The target is the head-to-tail stopper.

Target sequence: MKRSWLTPVERLREGPPEIDRDGDPIAGSGVITKDPLPDALFAPGGSQILVAPGVAAVVDEPTLYWRGSEVIDVVATDKVRVAGRVWTPEGNPARWPQGVVLKLKAQEAKNRG

Starting minibinder sequence: SFKHLTLDEAIQLAKKENLKGASRVFEHLFSVMHKAADNGSEYEYIYEAFDVLDRLMERLEKGDLGIFTYTVAGETYTYDLAEN

All structures and binding effects here are computed rather than measured, and may be mistaken.

Round 1. What happens when the binder changes from F to T at position 50 and D to S at position 51?

Prediction: The pair is expected to hurt. In the binder's third helix, F50 lies against target L6, L41, Y65 and R67, while D51 forms a salt bridge with that same arginine. The variant cannot be placed reliably, and either substitution could be responsible.

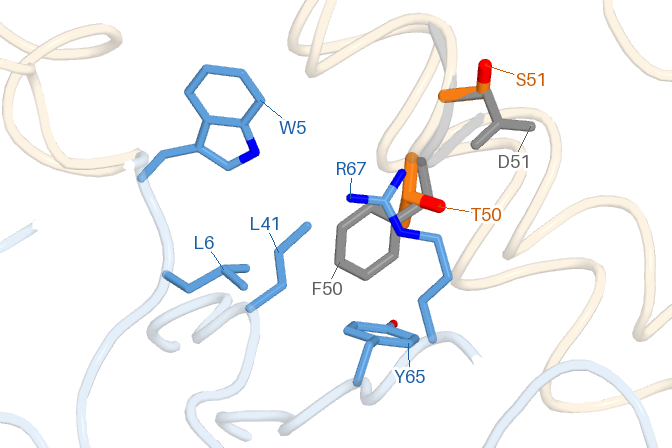
F to T at position 50 and D to S at position 51, overlaid on the parent's pose, with old side chains gray, new ones orange and target W5, L6, L41, Y65 and R67 blue. Only one of the repeated predictions is pictured each time, with dashes for its possible hydrogen bonds; the discussion ignores those that don't recur across predictions.

Round 2. How does H to D at position 34 fare alongside Y to F at position 43?

Prediction: Predicted affinity holds about level, so the parent sequence stays. In the second helix, binder residue 34 trades contact with target V59 for target G46 and a hydrogen bond to Q48. In the third, residue 43 keeps target W96 and adds Q98 through V101. The binder also shifts, and the separate effects cannot be untangled.

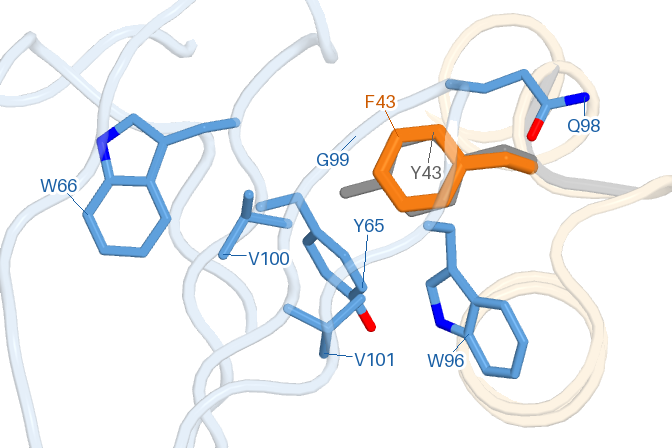
Y to F at position 43, with the old binder overlaid on the new pose, near target W96 and Q98 through V101.

Round 3. What does F to S at position 50 do alone?

Prediction: It gives a predicted loss, with no dependable pose. Binder D51 is retained this time, so replacing the ring with a small polar group is enough to set the design back.

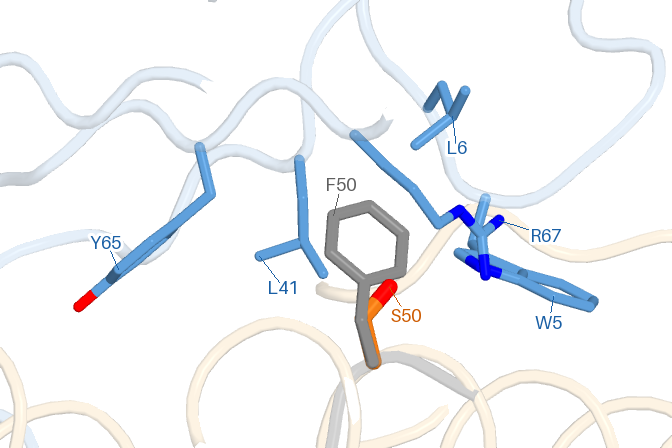
F to S at position 50, overlaid on the parent's pose, beside target L6, L41, Y65 and R67.

Round 4. And F to Q at position 50?

Prediction: This variant is less likely to bind, by the model, and its placement is uncertain. Glutamine is longer than serine, but its polar amide probably cannot replace a ring against the target's leucines and Y65.

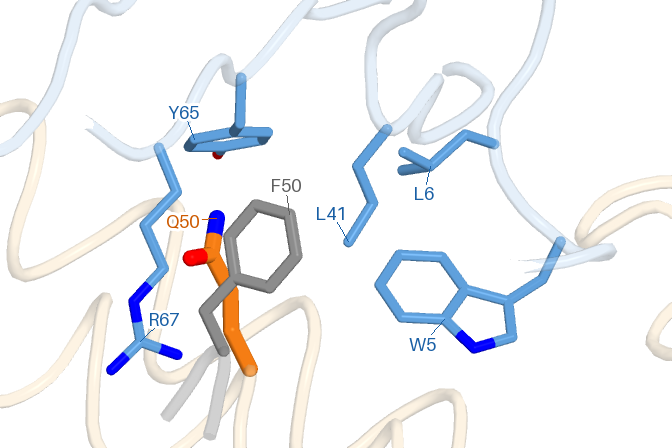
F to Q at position 50, among target L6, L41, Y65 and R67.

Round 5. What follows from H to V at position 34?

Prediction: Predicted affinity decreases sharply. The histidine touches target V59, whereas the valine variant has no trustworthy pose. The site may prefer a polar residue, and valine's branching near the backbone suits helices poorly, but contacts cannot confirm either reason.

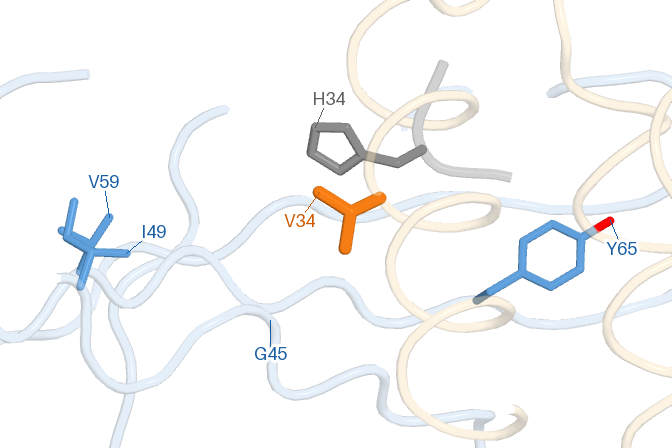
H to V at position 34, near target G45, I49, V59 and Y65.

Round 6. What is the effect of Y to A at position 43?

Prediction: The result is a poorer predicted binder. Alanine presumably gives up the tyrosine's contact with target W96, though without a settled pose the cause remains open.

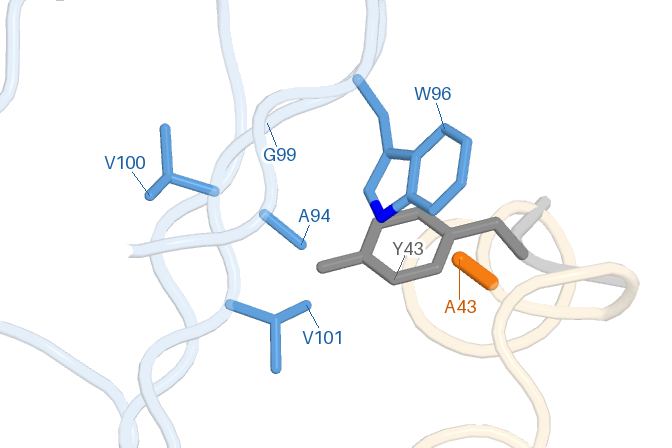
Y to A at position 43, beside target W96, G99 and V101.

Round 7. What comes of pairing D to Y at position 8 with H to R at position 34?

Prediction: Together they bring a predicted gain, and both enter the parent sequence. In the binder's first helix, D8 touches target P44, while Y8 covers both F42 and P44 of the target. Binder I11 now meets that proline too. Binder R34 lacks the histidine's contact with target V59 and only grazes target G45, G46 and Y65. Broader nonpolar contact at position 8 is a plausible cause, but neither substitution is tested alone.

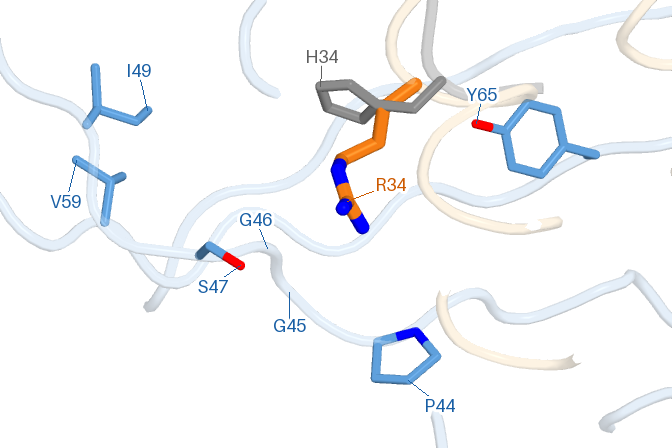
H to R at position 34, near target G45, G46, V59 and Y65.

Round 8. How do I to V at position 46 and M to V at position 57 affect this parent?

Prediction: They are expected to hurt. Both third-helix positions keep their partners, target Y65 and W5 respectively, though shorter side chains may fit less snugly. Binder Y47 gains a hydrogen bond to the backbone of target Q98, and binder D54 loses its salt bridge to target R67. Neither valine can be singled out.

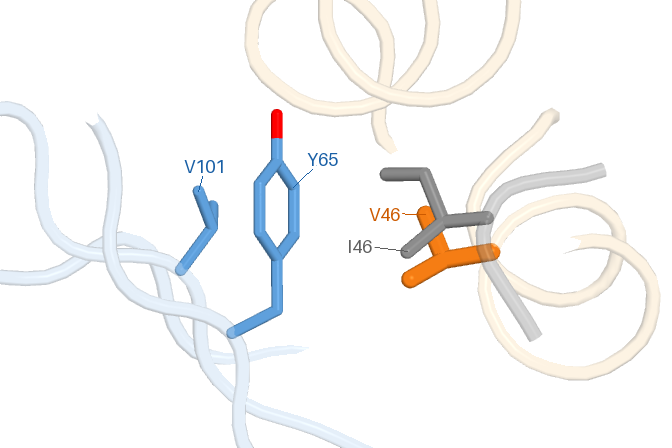
I to V at position 46, with target Y65 and V101.

Round 9. What about Y to F at position 43 by itself?

Prediction: Predicted affinity decreases. The tyrosine rests on target W96, P97 and Q98; without its hydroxyl, the ring leaves P97 and adds target G99 and V101. Binder D54 again loses its salt bridge. A polar group may be useful at position 43, since a ring alone does not match the parent.

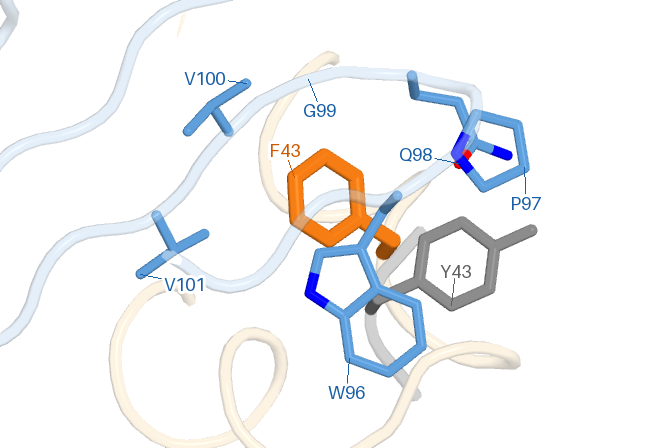
Y to F at position 43, along target W96 through V101.

Round 10. How does the design respond to F to V at position 50?

Prediction: It becomes less likely to bind, by the model. The phenylalanine spans target W5, L6, L41, Y65 and R67, but valine reaches only target M1 in a shifted pose. Taken with the polar replacements, this suggests that the site needs a large side chain as well as a hydrophobic one.

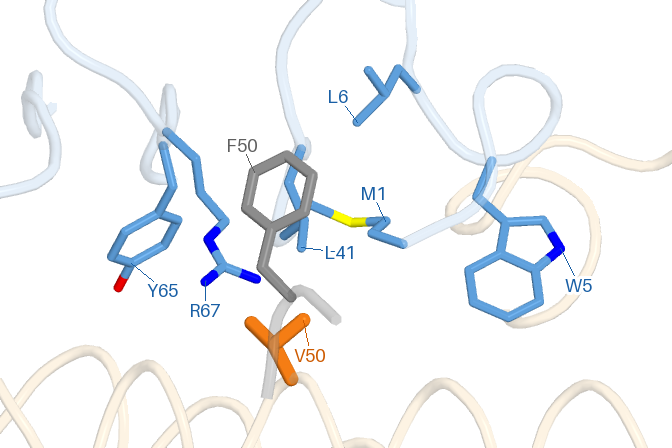
F to V at position 50, with target M1, L41, Y65 and R67.

Round 11. What does M to F at position 57 bring?

Prediction: Expected binding is essentially unchanged, and methionine stays. Either side chain lies against target W5, so a ring seems to offer nothing extra there.

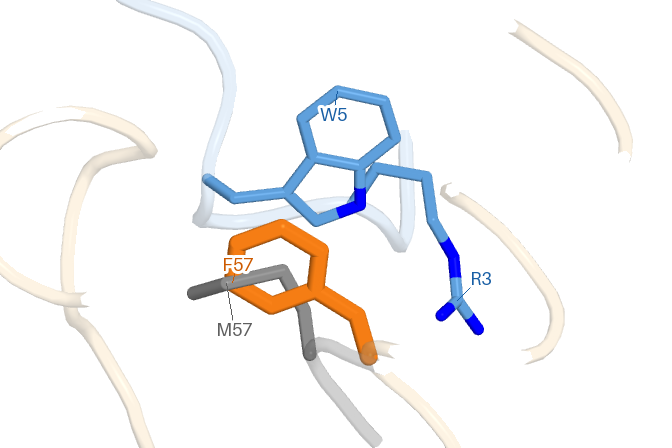
M to F at position 57, beside target R3 and W5.

Round 12. What happens with I to Y at position 11?

Prediction: Predicted affinity increases greatly, and Y11 joins the parent sequence. This first-helix position touches target P44 both before and after. Aromatic faces stack well on proline rings, which may explain the gain. Elsewhere, binder R34 now meets target K103. The salt bridge from binder D54 to target R67 disappears here too, so its loss is a doubtful explanation for earlier setbacks.

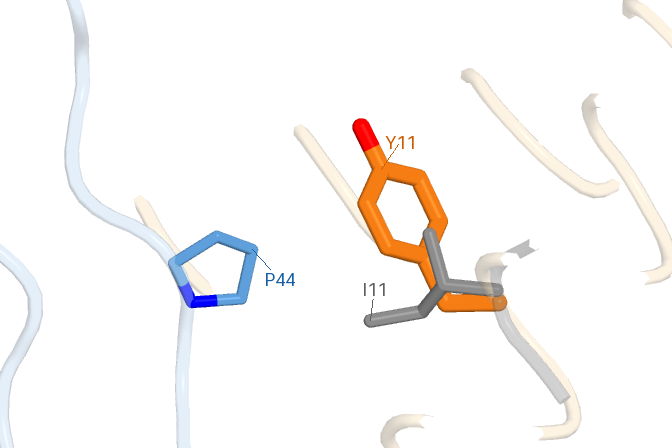
I to Y at position 11, with target P44.

Round 13. How does F to R at position 30 fare?

Prediction: It causes a large predicted loss. This second-helix phenylalanine covers target A43 and P44, and the arginine variant finds no convincing placement. A charged group is probably ill suited to that small nonpolar surface.

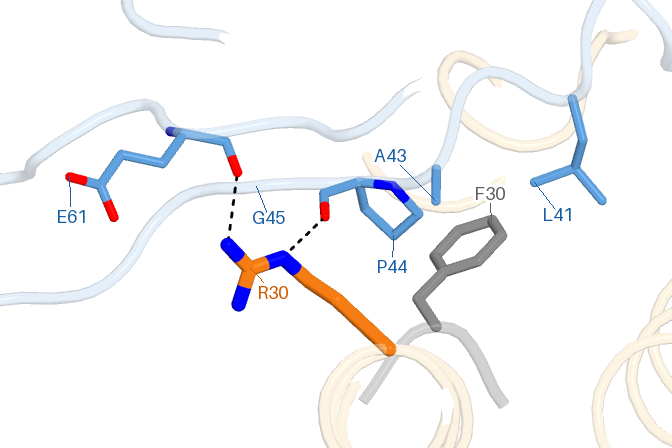
F to R at position 30, near target L41, A43 and P44.

Round 14. What results from L to V at position 7?

Prediction: The variant is a better predicted binder and becomes the parent sequence. At the start of the first helix, valine keeps leucine's contact with target M1 and its backbone-to-backbone hydrogen bond with target W5, but no longer reaches target L41. The smaller residue may fit more easily, though the contacts do not explain the gain.

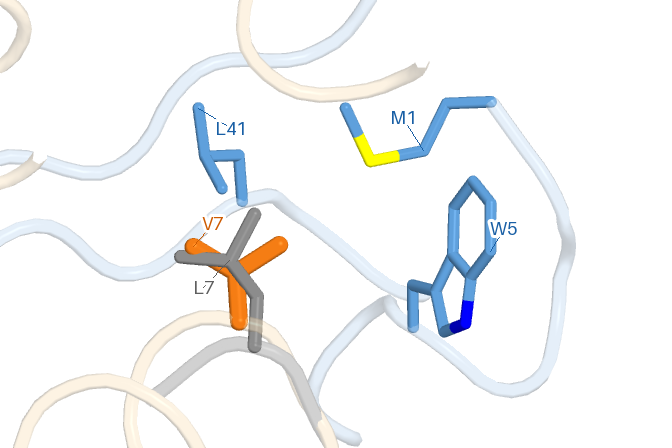
L to V at position 7, among target M1, W5 and L41.

Round 15. And L to Q at position 5?

Prediction: It is expected neither to help nor to hurt appreciably, and is not kept. Both residues merely brush target S4 and W5 from a binder loop, which may be why polarity matters little.

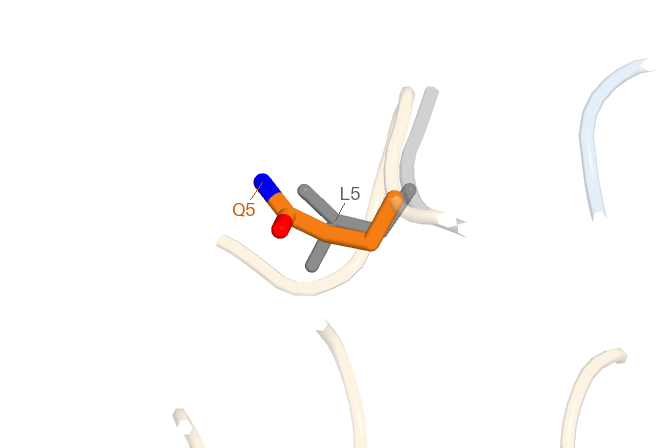
L to Q at position 5, with no target residue near enough to draw.

Round 16. What is the effect of Y to V at position 8?

Prediction: The substitution is expected to hurt. Tyrosine stretches across target F42, P44 and A83, while valine retains only F42. Binder T6 also loses touch with target L6. Reach across this nonpolar patch appears to matter.

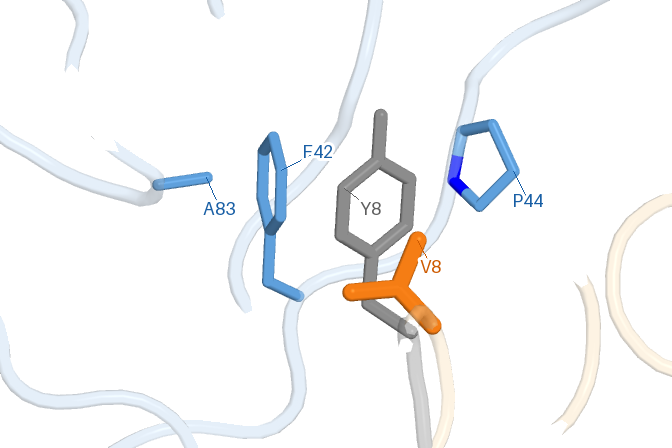
Y to V at position 8, beside target F42, P44 and A83.

Round 17. What if H to N at position 28 accompanies Y to N at position 43?

Prediction: The design is about as likely to bind, by the model, and the parent sequence stands. Binder position 28, in the second helix, has no consistent target contact either way. Binder N43 keeps target W96 but gives up P97 and Q98. Alongside the alanine and phenylalanine results, this hints that polarity counts for more than a ring at position 43, though the paired substitution clouds the comparison.

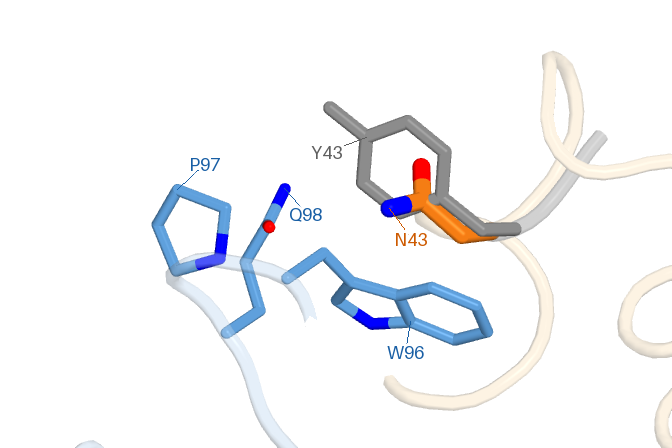
Y to N at position 43, with target W96, P97 and Q98.

Round 18. What does F to Q at position 30 do?

Prediction: It makes a poorer predicted binder. Glutamine keeps target A43 and hydrogen-bonds to the backbone of target G45, but leaves target P44. The new bond apparently fails to make up for the ring's contact with the proline.

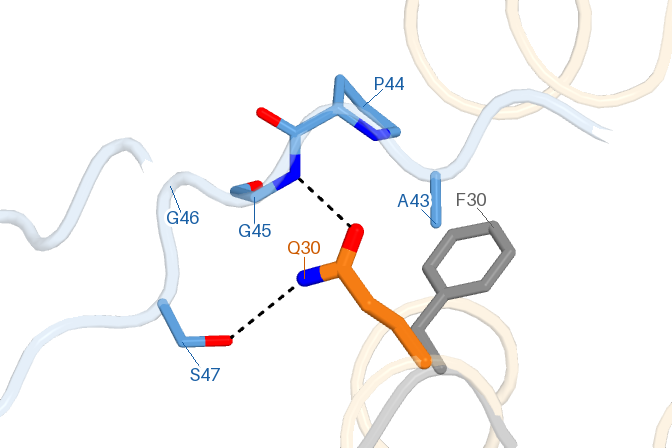
F to Q at position 30, near target A43, P44 and G45.

Round 19. How do T to L at position 6 and Y to I at position 8 fare together?

Prediction: Predicted affinity decreases steeply. Binder T6, in a loop, rests against target W5 and L6, whereas leucine only skims target S4, L6 and T7. Binder I8 keeps target F42 and P44 but misses A83. The pose moves, separating binder R34 from target K103 and binder E58 from target W5. Either substitution, or both, could drive the loss.

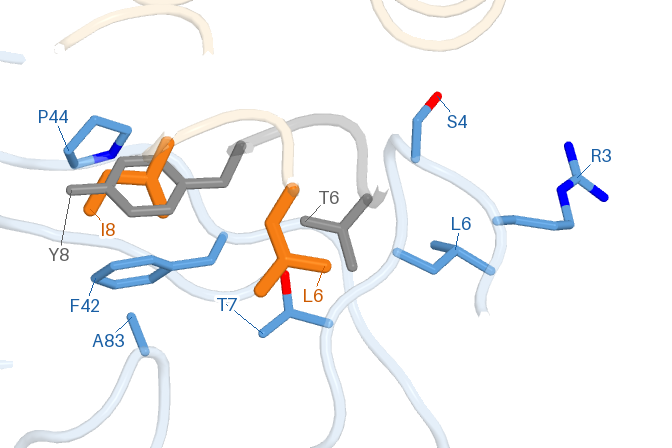
T to L at position 6 and Y to I at position 8, near target S4, L6, F42, P44 and A83.

The best design overall comes from round 14 and is a far better predicted binder than the start. It carries L to V at position 7, D to Y at position 8, I to Y at position 11 and H to R at position 34.

Final sequence: SFKHLTVYEAYQLAKKENLKGASRVFEHLFSVMRKAADNGSEYEYIYEAFDVLDRLMERLEKGDLGIFTYTVAGETYTYDLAEN

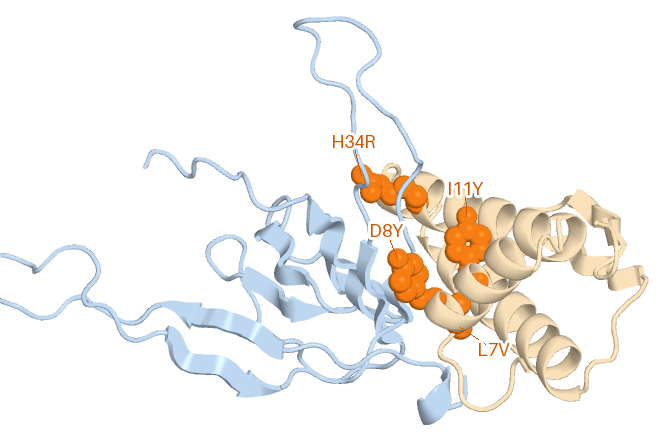
The whole final complex, with the target pale blue, the binder pale orange and side chains that differ from the start as orange spheres.

The predictions favor aromatic side chains on two nonpolar patches of this target. Binder Y8, Y11 and F30 gather around target P44, with Y11 giving the largest predicted gain. Binder F50 covers target L41 and Y65, with binder M33 and I46 on the same patch. Charged partners border these contacts in the final model: binder R34 pairs with target E61, binder D38 with target K103 and binder D51 with target R67, although no round isolates the value of those salt bridges.

Elsewhere on the binder, the predictions prefer valine to leucine at position 7, accept methionine or phenylalanine at 57 against target W5, and lean toward a side chain with a polar tip at 43 beside target W96. They argue against small or polar residues at 50, arginine or glutamine at 30, and valine at 8 or 34. They also disfavor valines at 46 and 57 together, and leucine at 6 combined with isoleucine at 8.